The target is a putative pterin-4-alpha-carbinolamine dehydratase from Bacillales.

Target sequence: MHRRLTEEEVQVGLNRTEGWALEENGKWIARKYRFASFMDGIGFVDEVARIAEELNHHPMISIDYRLVTLRLTSWNAGGLTELDFTSARRYDEAYAGFRK

Starting nanobody, numbered sequentially along its chain: EVQLVESGGGLVQPGGSLRLSCAASGFTFSKYAMSWVRQAPGKGLEWVAVISNSESVIDYVDSVKGRFTISRDNAKKSLYLQMNSLRAEDTAVYYCARQDLYATNPDGRGKLVRGQGTLVTVSS

Predicted complex (target, then binder):
């Protein structure tokens, strides 16, 4: 389905998804989102879940009170694919509704 | 110290052309993908175009495809944006940008390093 991206393609993807960063292994991207309240963070996670189901592609989700961390990779490709960057852009769009 | 210095902006009529340049220093230019981003008055930053370090990957926001061409010269540490068929909605401050790949701050977010920008005004 989606092929593993080259290092140059990953750099391009990161240029389009400001706020996301590559993990040291080169196979995951991650972003942290901060919220004014715990319940705003939960609302964001609910929206993330809806997007993940739509895309049939799911991030790792960590909730530390008012901090939500999303991590993305494509297990079947052994690294990052375009779907990871499409997902990241969708989550950033969802976050815009909760930022205050 | 990383420095990115944009130039080539100005006032131009609709349908006109401009060529933006960016001089880079303080880092190994040929190892980084580079991009142009823009900010229209009272708006947020909008990504415009990106080019990989080997030039093998190039992409554009849909609104500029076919009109803008990003290019680079690694020997001269320079990034360019050729803008043709300019429209009023292209009016913005244009920034040369480099993406930091790894988070270096406590909030775990990647950072986009930008220059001071160059103003492009498209007006009759």
């Amino acid at each position: 389905m989606h092929r593993r991206l080259t290092e140059e393609e990953v750099q391009v993807g990161l240029n389009r998804t400001e706020g996301w960063a590559l993990e040291e292994n080169g196979k995951w991207i991650a972003r942290k989102y901060r919220f004014a309240s715990f319940m705003d963070g939960i609302g964001f996670v609910d929206e993330v879940a809806r997007i993940a189901e739509e895309l049939n592609h799911h991030p790792m989700i960590s909730i530390d009170y008012r901090l939500v961390t999303l991590r993305l990779t494509s297990w079947n490709a052994g690294g990052l694919t375009e779907l990871d960057f499409t997902s990241a852009r969708r989550y950033d769009e969802a976050y815009a509704g909760f930022r205050k | 110290e990383v420095q990115l210095v944009e130039s080539g902006g100005g006032l131009v009529q609709p349908g006109g052309s401009l060529r933006l340049s960016c001089a880079a220093s303080g880092f190994t230019f040929s190892k980084y993908a580079m991009s142009w981003v823009r900010q229209a008055p009272g708006k947020g930053l909008e990504w415009v175009a990106v080019i990989s370090n080997s030039e093998s990957v190039i992409d554009y926001v849909d609104s500029v495809k076919g009109r803008f061409t990003i290019s680079r010269d690694n020997a001269k540490k320079s990034l360019y944006l050729q803008m043709n068929s300019l429209r009023a909605e292209d009016t913005a401050v244009y920034y040369c940008a480099r993406q930091d790949l790894y988070a270096t701050n406590p909030d775990g977010r990647g950072k986009l390093v930008r220059g001071q920008g160059t103003l492009v005004t498209v007006s009759s």

Every structure and outcome below reflects how a prediction model saw the interface, and none was measured in a laboratory.

## Variant 1: S52R

The edit S52R, in CDR2, was predicted to be strongly deleterious. The binder's Ser52 had rested against the target's helical Glu8 and hydrogen-bonded to it, whereas the arginine variant could not be placed reliably on the target. Although arginine complements glutamate in charge, it probably needed more room than the site offered.

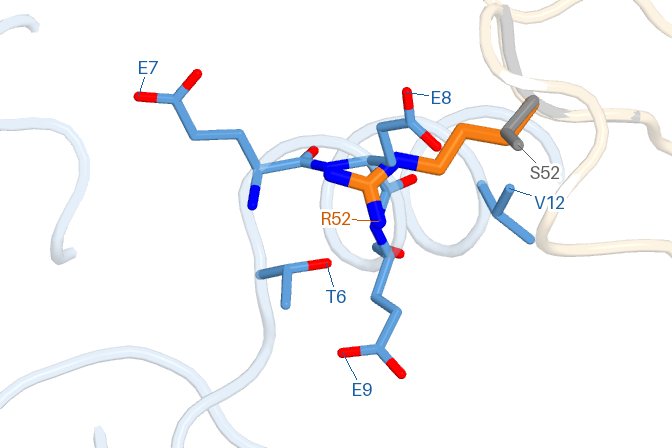
S52R laid onto the earlier pose near target Glu8, Glu9 and Val12, with the old side chain gray, the new one orange and target residues blue. In every panel, a dashed line is a polar contact in that particular model; the discussion ignores those that don't recur across predictions.

## Variant 2: N53S/L112T

Combining N53S in CDR2 with L112T in CDR3 gave a better predicted binder, which became the working design. Asn53 had merely leaned on the target's Glu8, but the shorter Ser53 hydrogen-bonded to both Glu8 and Gln11. Thr112 gave up the leucine's contact with target Glu18 and found no steady partner. Elsewhere, binder Trp47 gained a hydrogen bond to target Asn15, and the backbone of binder Ala33 lost one to Gln11. Because the edits came together, neither could be credited alone.

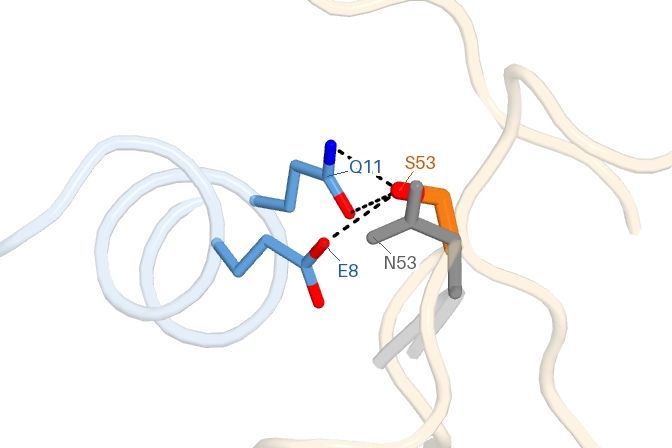
N53S beside target Glu8 and Gln11.

## Variant 3: S52K

With S52K, predicted binding was far weaker than for the working design. Lysine replaced the serine hydroxyl that had bonded to target Glu8, and again the model found no convincing arrangement of the complex. The matching results for lysine and arginine suggested that size mattered more here than opposite charge.

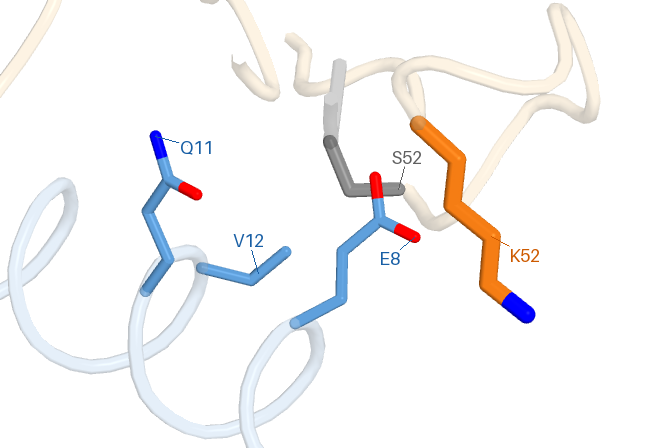
S52K with target Glu8, Gln11 and Val12.

## Variant 4: Q99K

The CDR3 variant Q99K outperformed the working design in silico and was carried forward. Gln99 had only grazed the target's Leu14, Asn15 and Glu18. Lys99 lay along Leu14 and Asn15 and donated hydrogen bonds to the backbone of Glu18 and Trp20, in the loop following the target helix. Lysine's long stem and ammonium tip suit a cluster of backbone carbonyls, which plausibly outweighed the loss of hydrogen bonds from binder Ser35 and Trp47 to Asn15.

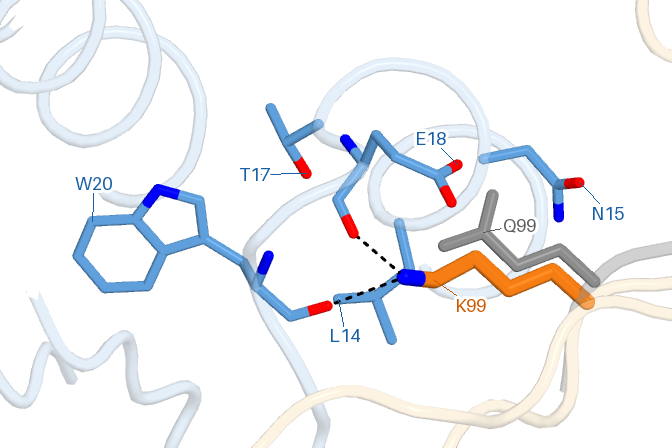
Q99K among target Leu14, Asn15, Thr17, Glu18 and Trp20.

## Variant 5: G108D

G108D, also in CDR3, was predicted to be neutral and was not retained. Gly108 had skimmed the target's Gly19, Ala21 and Lys32. The aspartate made no lasting contact, even with the oppositely charged Lys32, so this position appeared to be peripheral.

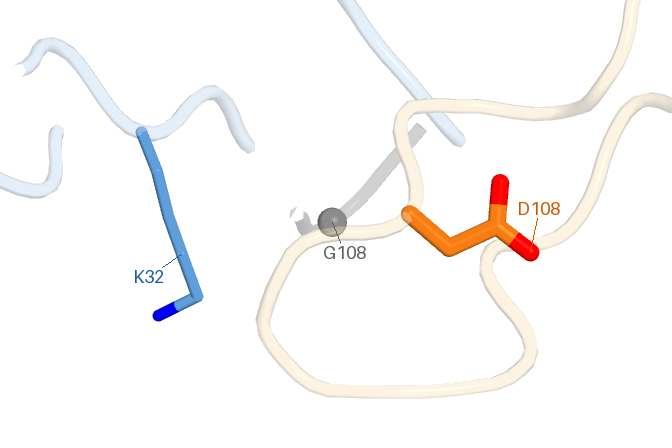
G108D near target Lys32.

## Variant 6: S53N

The reversion S53N left predicted binding about the same, and serine stayed. Ser53's hydrogen bonds to target Gln11 gave way to a faint contact between Asn53 and target Glu8. In possible compensation, the binder's Ala33 backbone and Ser35 regained hydrogen bonds to the target's Gln11 and Asn15, respectively. With Lys99 present, Ser53 showed no clear advantage of its own.

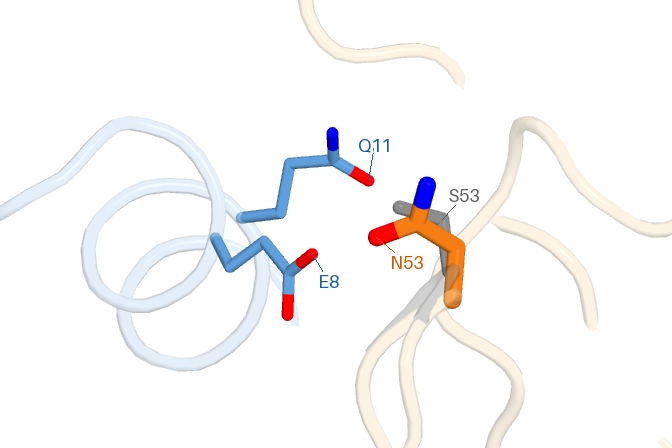
S53N next to target Glu8 and Gln11.

## Variant 7: T112R

By the model, the T112R variant was about as likely to bind as the working design, which stood unchanged. Thr112 by now hydrogen-bonded to target Glu18. Arg112 formed a salt bridge with that residue and reached the backbone of target Asn15. The cost of desolvating and ordering a long charged side chain may have cancelled the benefit of these contacts.

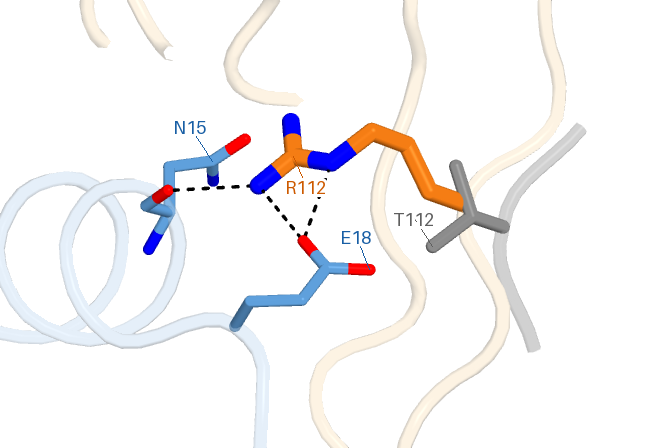
T112R with target Asn15 and Glu18.

## Variant 8: A33Q

A33Q, in CDR1, produced a far poorer predicted binder. The small Ala33 had sat directly against target Gln11, and with glutamine the model no longer settled on a trustworthy binding mode. Crowding against the target helix was the likely cause, as at binder position 52.

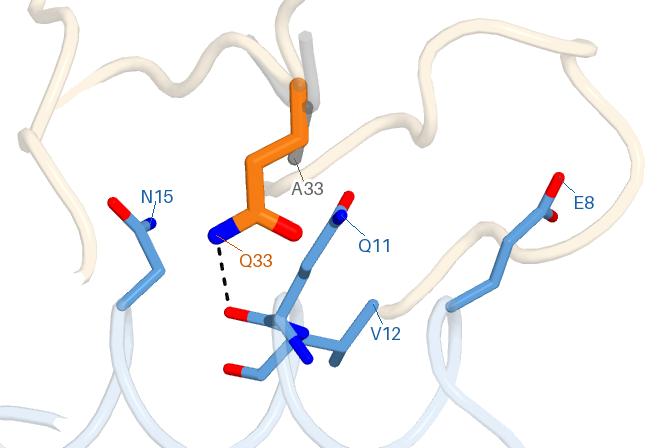
A33Q facing target Glu8, Gln11, Val12 and Asn15.

## Variant 9: T112L

Restoring leucine through T112L made no appreciable difference in silico, so threonine remained. The hydrogen bond to target Glu18 became a glancing contact, while binder Ala33 and Ser35 recovered their bonds to target Gln11 and Asn15. Thus either half of N53S/L112T could be undone singly in this background, and the source of that pair's advantage remained unresolved.

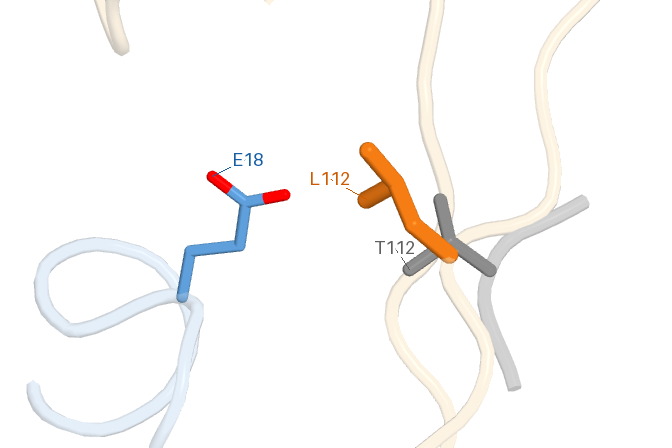
T112L beside target Glu18.

## Variant 10: G110P

Predicted binding was stronger with G110P, and this CDR3 edit joined the working design. Gly110 had only brushed target Ala21, whereas the proline ring nestled against the target's Gly19, Trp20 and Ala21. Binder Lys99 also gained a hydrogen bond to the backbone of target Leu14. Proline adds nonpolar surface and restricts the backbone, so it may have both filled a gap and steadied CDR3.

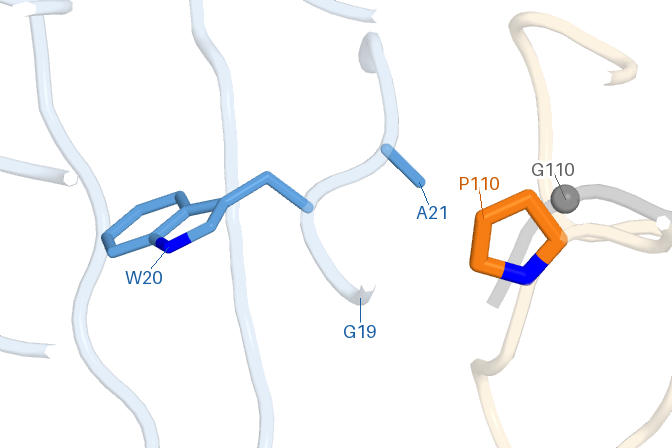
G110P against target Gly19, Trp20 and Ala21.

## Variant 11: L101K

The CDR3 edit L101K was neutral in the prediction and was set aside. Leu101 had touched the target's Gln11, Leu14 and Leu22. Lys101 held on to Leu22 alone, preserving the hydrogen bond between the two backbones. That bond does not require a particular side chain, which may explain the tolerance.

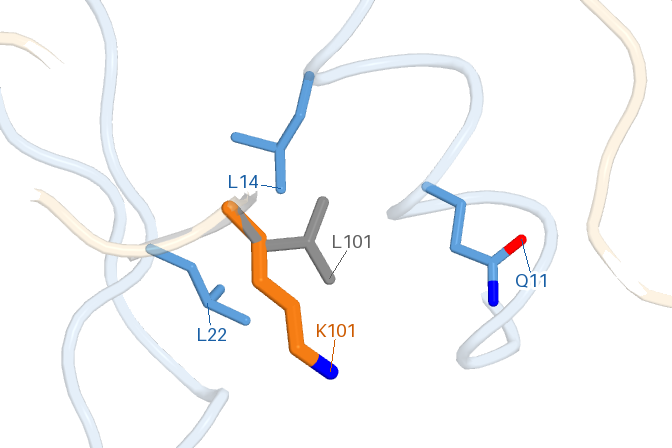
L101K with target Gln11, Leu14 and Leu22.

## Variant 12: V57W

The CDR2 variant V57W underperformed the working design in silico. Val57 had fitted against Glu8, Glu9 and Val12 of the target helix, but tryptophan contacted only Glu9. Binder Ser53 lost its hydrogen bonds to target Gln11, and binder Ser56 its bond to Glu8, although the binder's Ala33 and Ser35 regained theirs. The bulky ring seemed to disturb the seating of the neighboring serines.

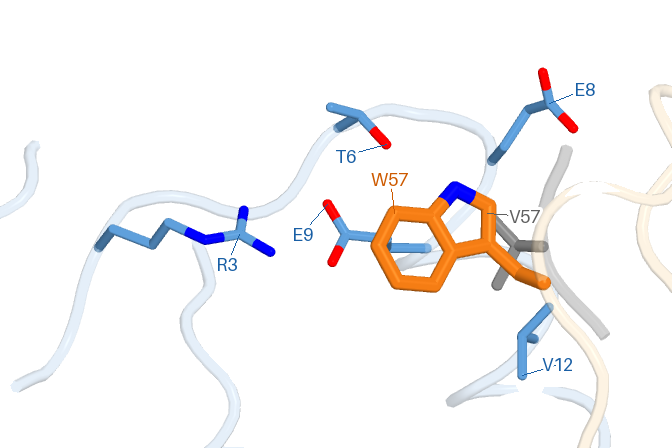
V57W near target Glu8, Glu9 and Val12.

## Variant 13: D59W

D59W, also in CDR2, was predicted to be beneficial and was adopted. Asp59 had formed a salt bridge with target Arg16. Tryptophan surrendered the charge pairing but stayed against the arginine, whose flat guanidinium group and aliphatic stem can both suit an aromatic ring. Meanwhile, binder Trp47 shifted from Arg16 to target Glu18, and binder Ser35 and Thr112 gained hydrogen bonds to target Asn15 and Glu18, respectively. The advantage may have come from the ring, these adjustments or both.

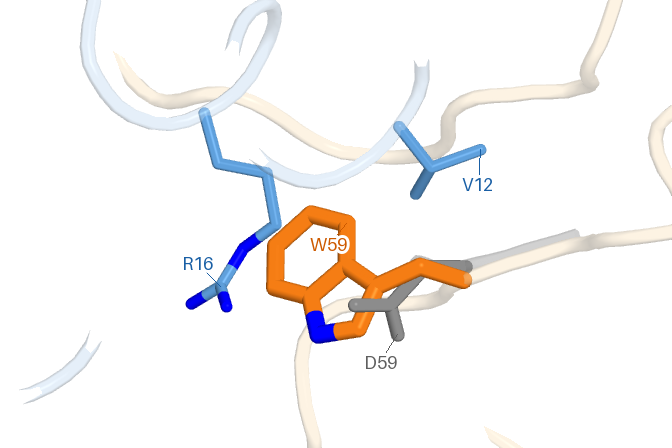
D59W beside target Val12 and Arg16.

## Variant 14: T112I

T112I yielded an equally good predicted binder and was not kept. Isoleucine replaced threonine's hydrogen bond to target Glu18 with simple packing. Arginine, leucine and isoleucine had now each matched threonine, suggesting that little depended on how this position met Glu18.

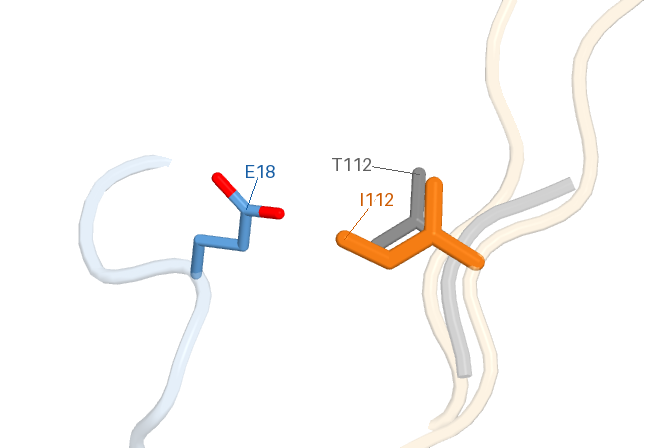
T112I next to target Glu18.

## Variant 15: S35N

The prediction was essentially unchanged by S35N in CDR1, and serine was retained. Asn35 preserved the hydrogen bond to target Asn15 and added some packing there, while binder Lys99 lost a bond to the backbone of target Thr17. Either small polar side chain appeared adequate.

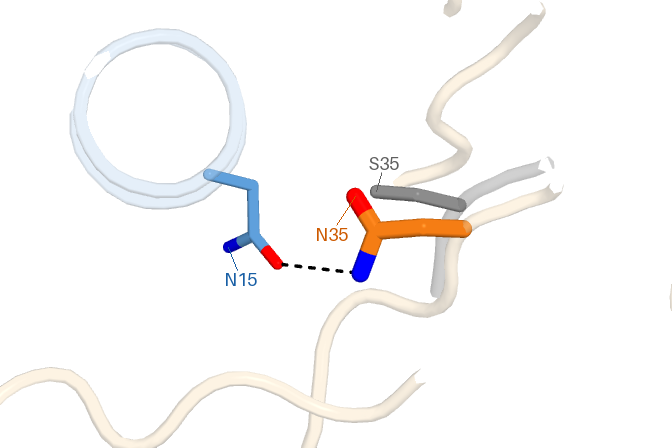
S35N facing target Asn15.

## Variant 16: W59D/P106E

Together, W59D in CDR2 and P106E in CDR3 made the nanobody less likely to bind, by the model, and both were discarded. Asp59 restored the salt bridge to target Arg16, and binder Trp47 moved back from target Glu18 to Arg16. Pro106 had lightly touched target Lys32, but Glu106 had no consistent partner. Binder Lys99 also lost its bond to the target's Thr17 backbone. Given the result for D59W alone, removing tryptophan was the likelier cause, though a contribution from P106E could not be excluded.

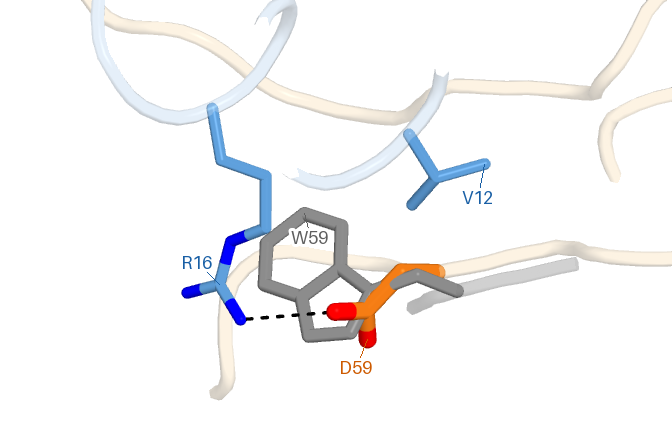
W59D with target Val12 and Arg16.

## The resulting design

The best design overall carried N53S/D59W/Q99K/G110P/L112T. It was a far better predicted binder than the starting nanobody, and its interface was modelled with confidence.

Final sequence: EVQLVESGGGLVQPGGSLRLSCAASGFTFSKYAMSWVRQAPGKGLEWVAVISSSESVIWYVDSVKGRFTISRDNAKKSLYLQMNSLRAEDTAVYYCARKDLYATNPDGRPKTVRGQGTLVTVSS

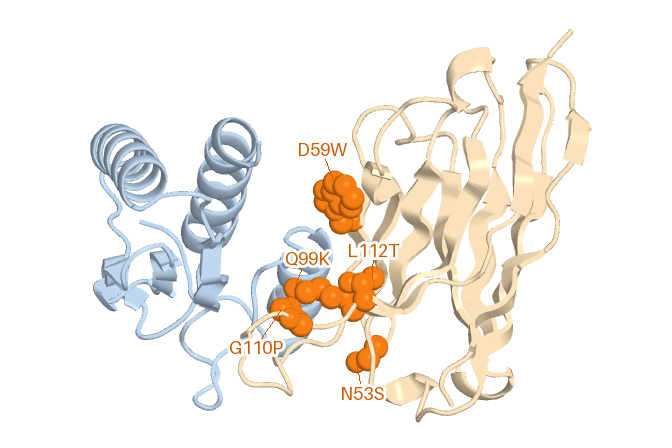
The whole final complex, with the target pale blue, the binder pale orange and side chains that differ from the start as orange spheres.

## What the predictions favored

Along the target helix, the predictions favored compact binder side chains. Serines at 52, 53, 54 and 56 hydrogen-bonded to target Glu8, while binder Ala33 met target Gln11 and binder Val50 and Val57 covered target Val12. Serine or asparagine at binder position 35 served target Asn15. At the end of the helix, target Arg16 was better matched by tryptophan at binder position 59 than by a salt-bridging aspartate.

Against the adjoining target loop, the model preferred CDR3 residues that complemented the chain's backbone and shape: lysine at 99 to reach its carbonyls, and proline at 110 to lie over target Gly19 to Ala21. Binder position 101 paired with the backbone of target Leu22 as either leucine or lysine.

The edits to avoid were long or bulky replacements at binder positions 33, 52 and 57, even where the charge looked attractive. Position 112 tolerated varied chemistry, and placing a complementary charge there or at 108 brought no predicted gain. Overall, the model rewarded close fit and hydrogen bonds to the target backbone more than the pairing of opposite charges.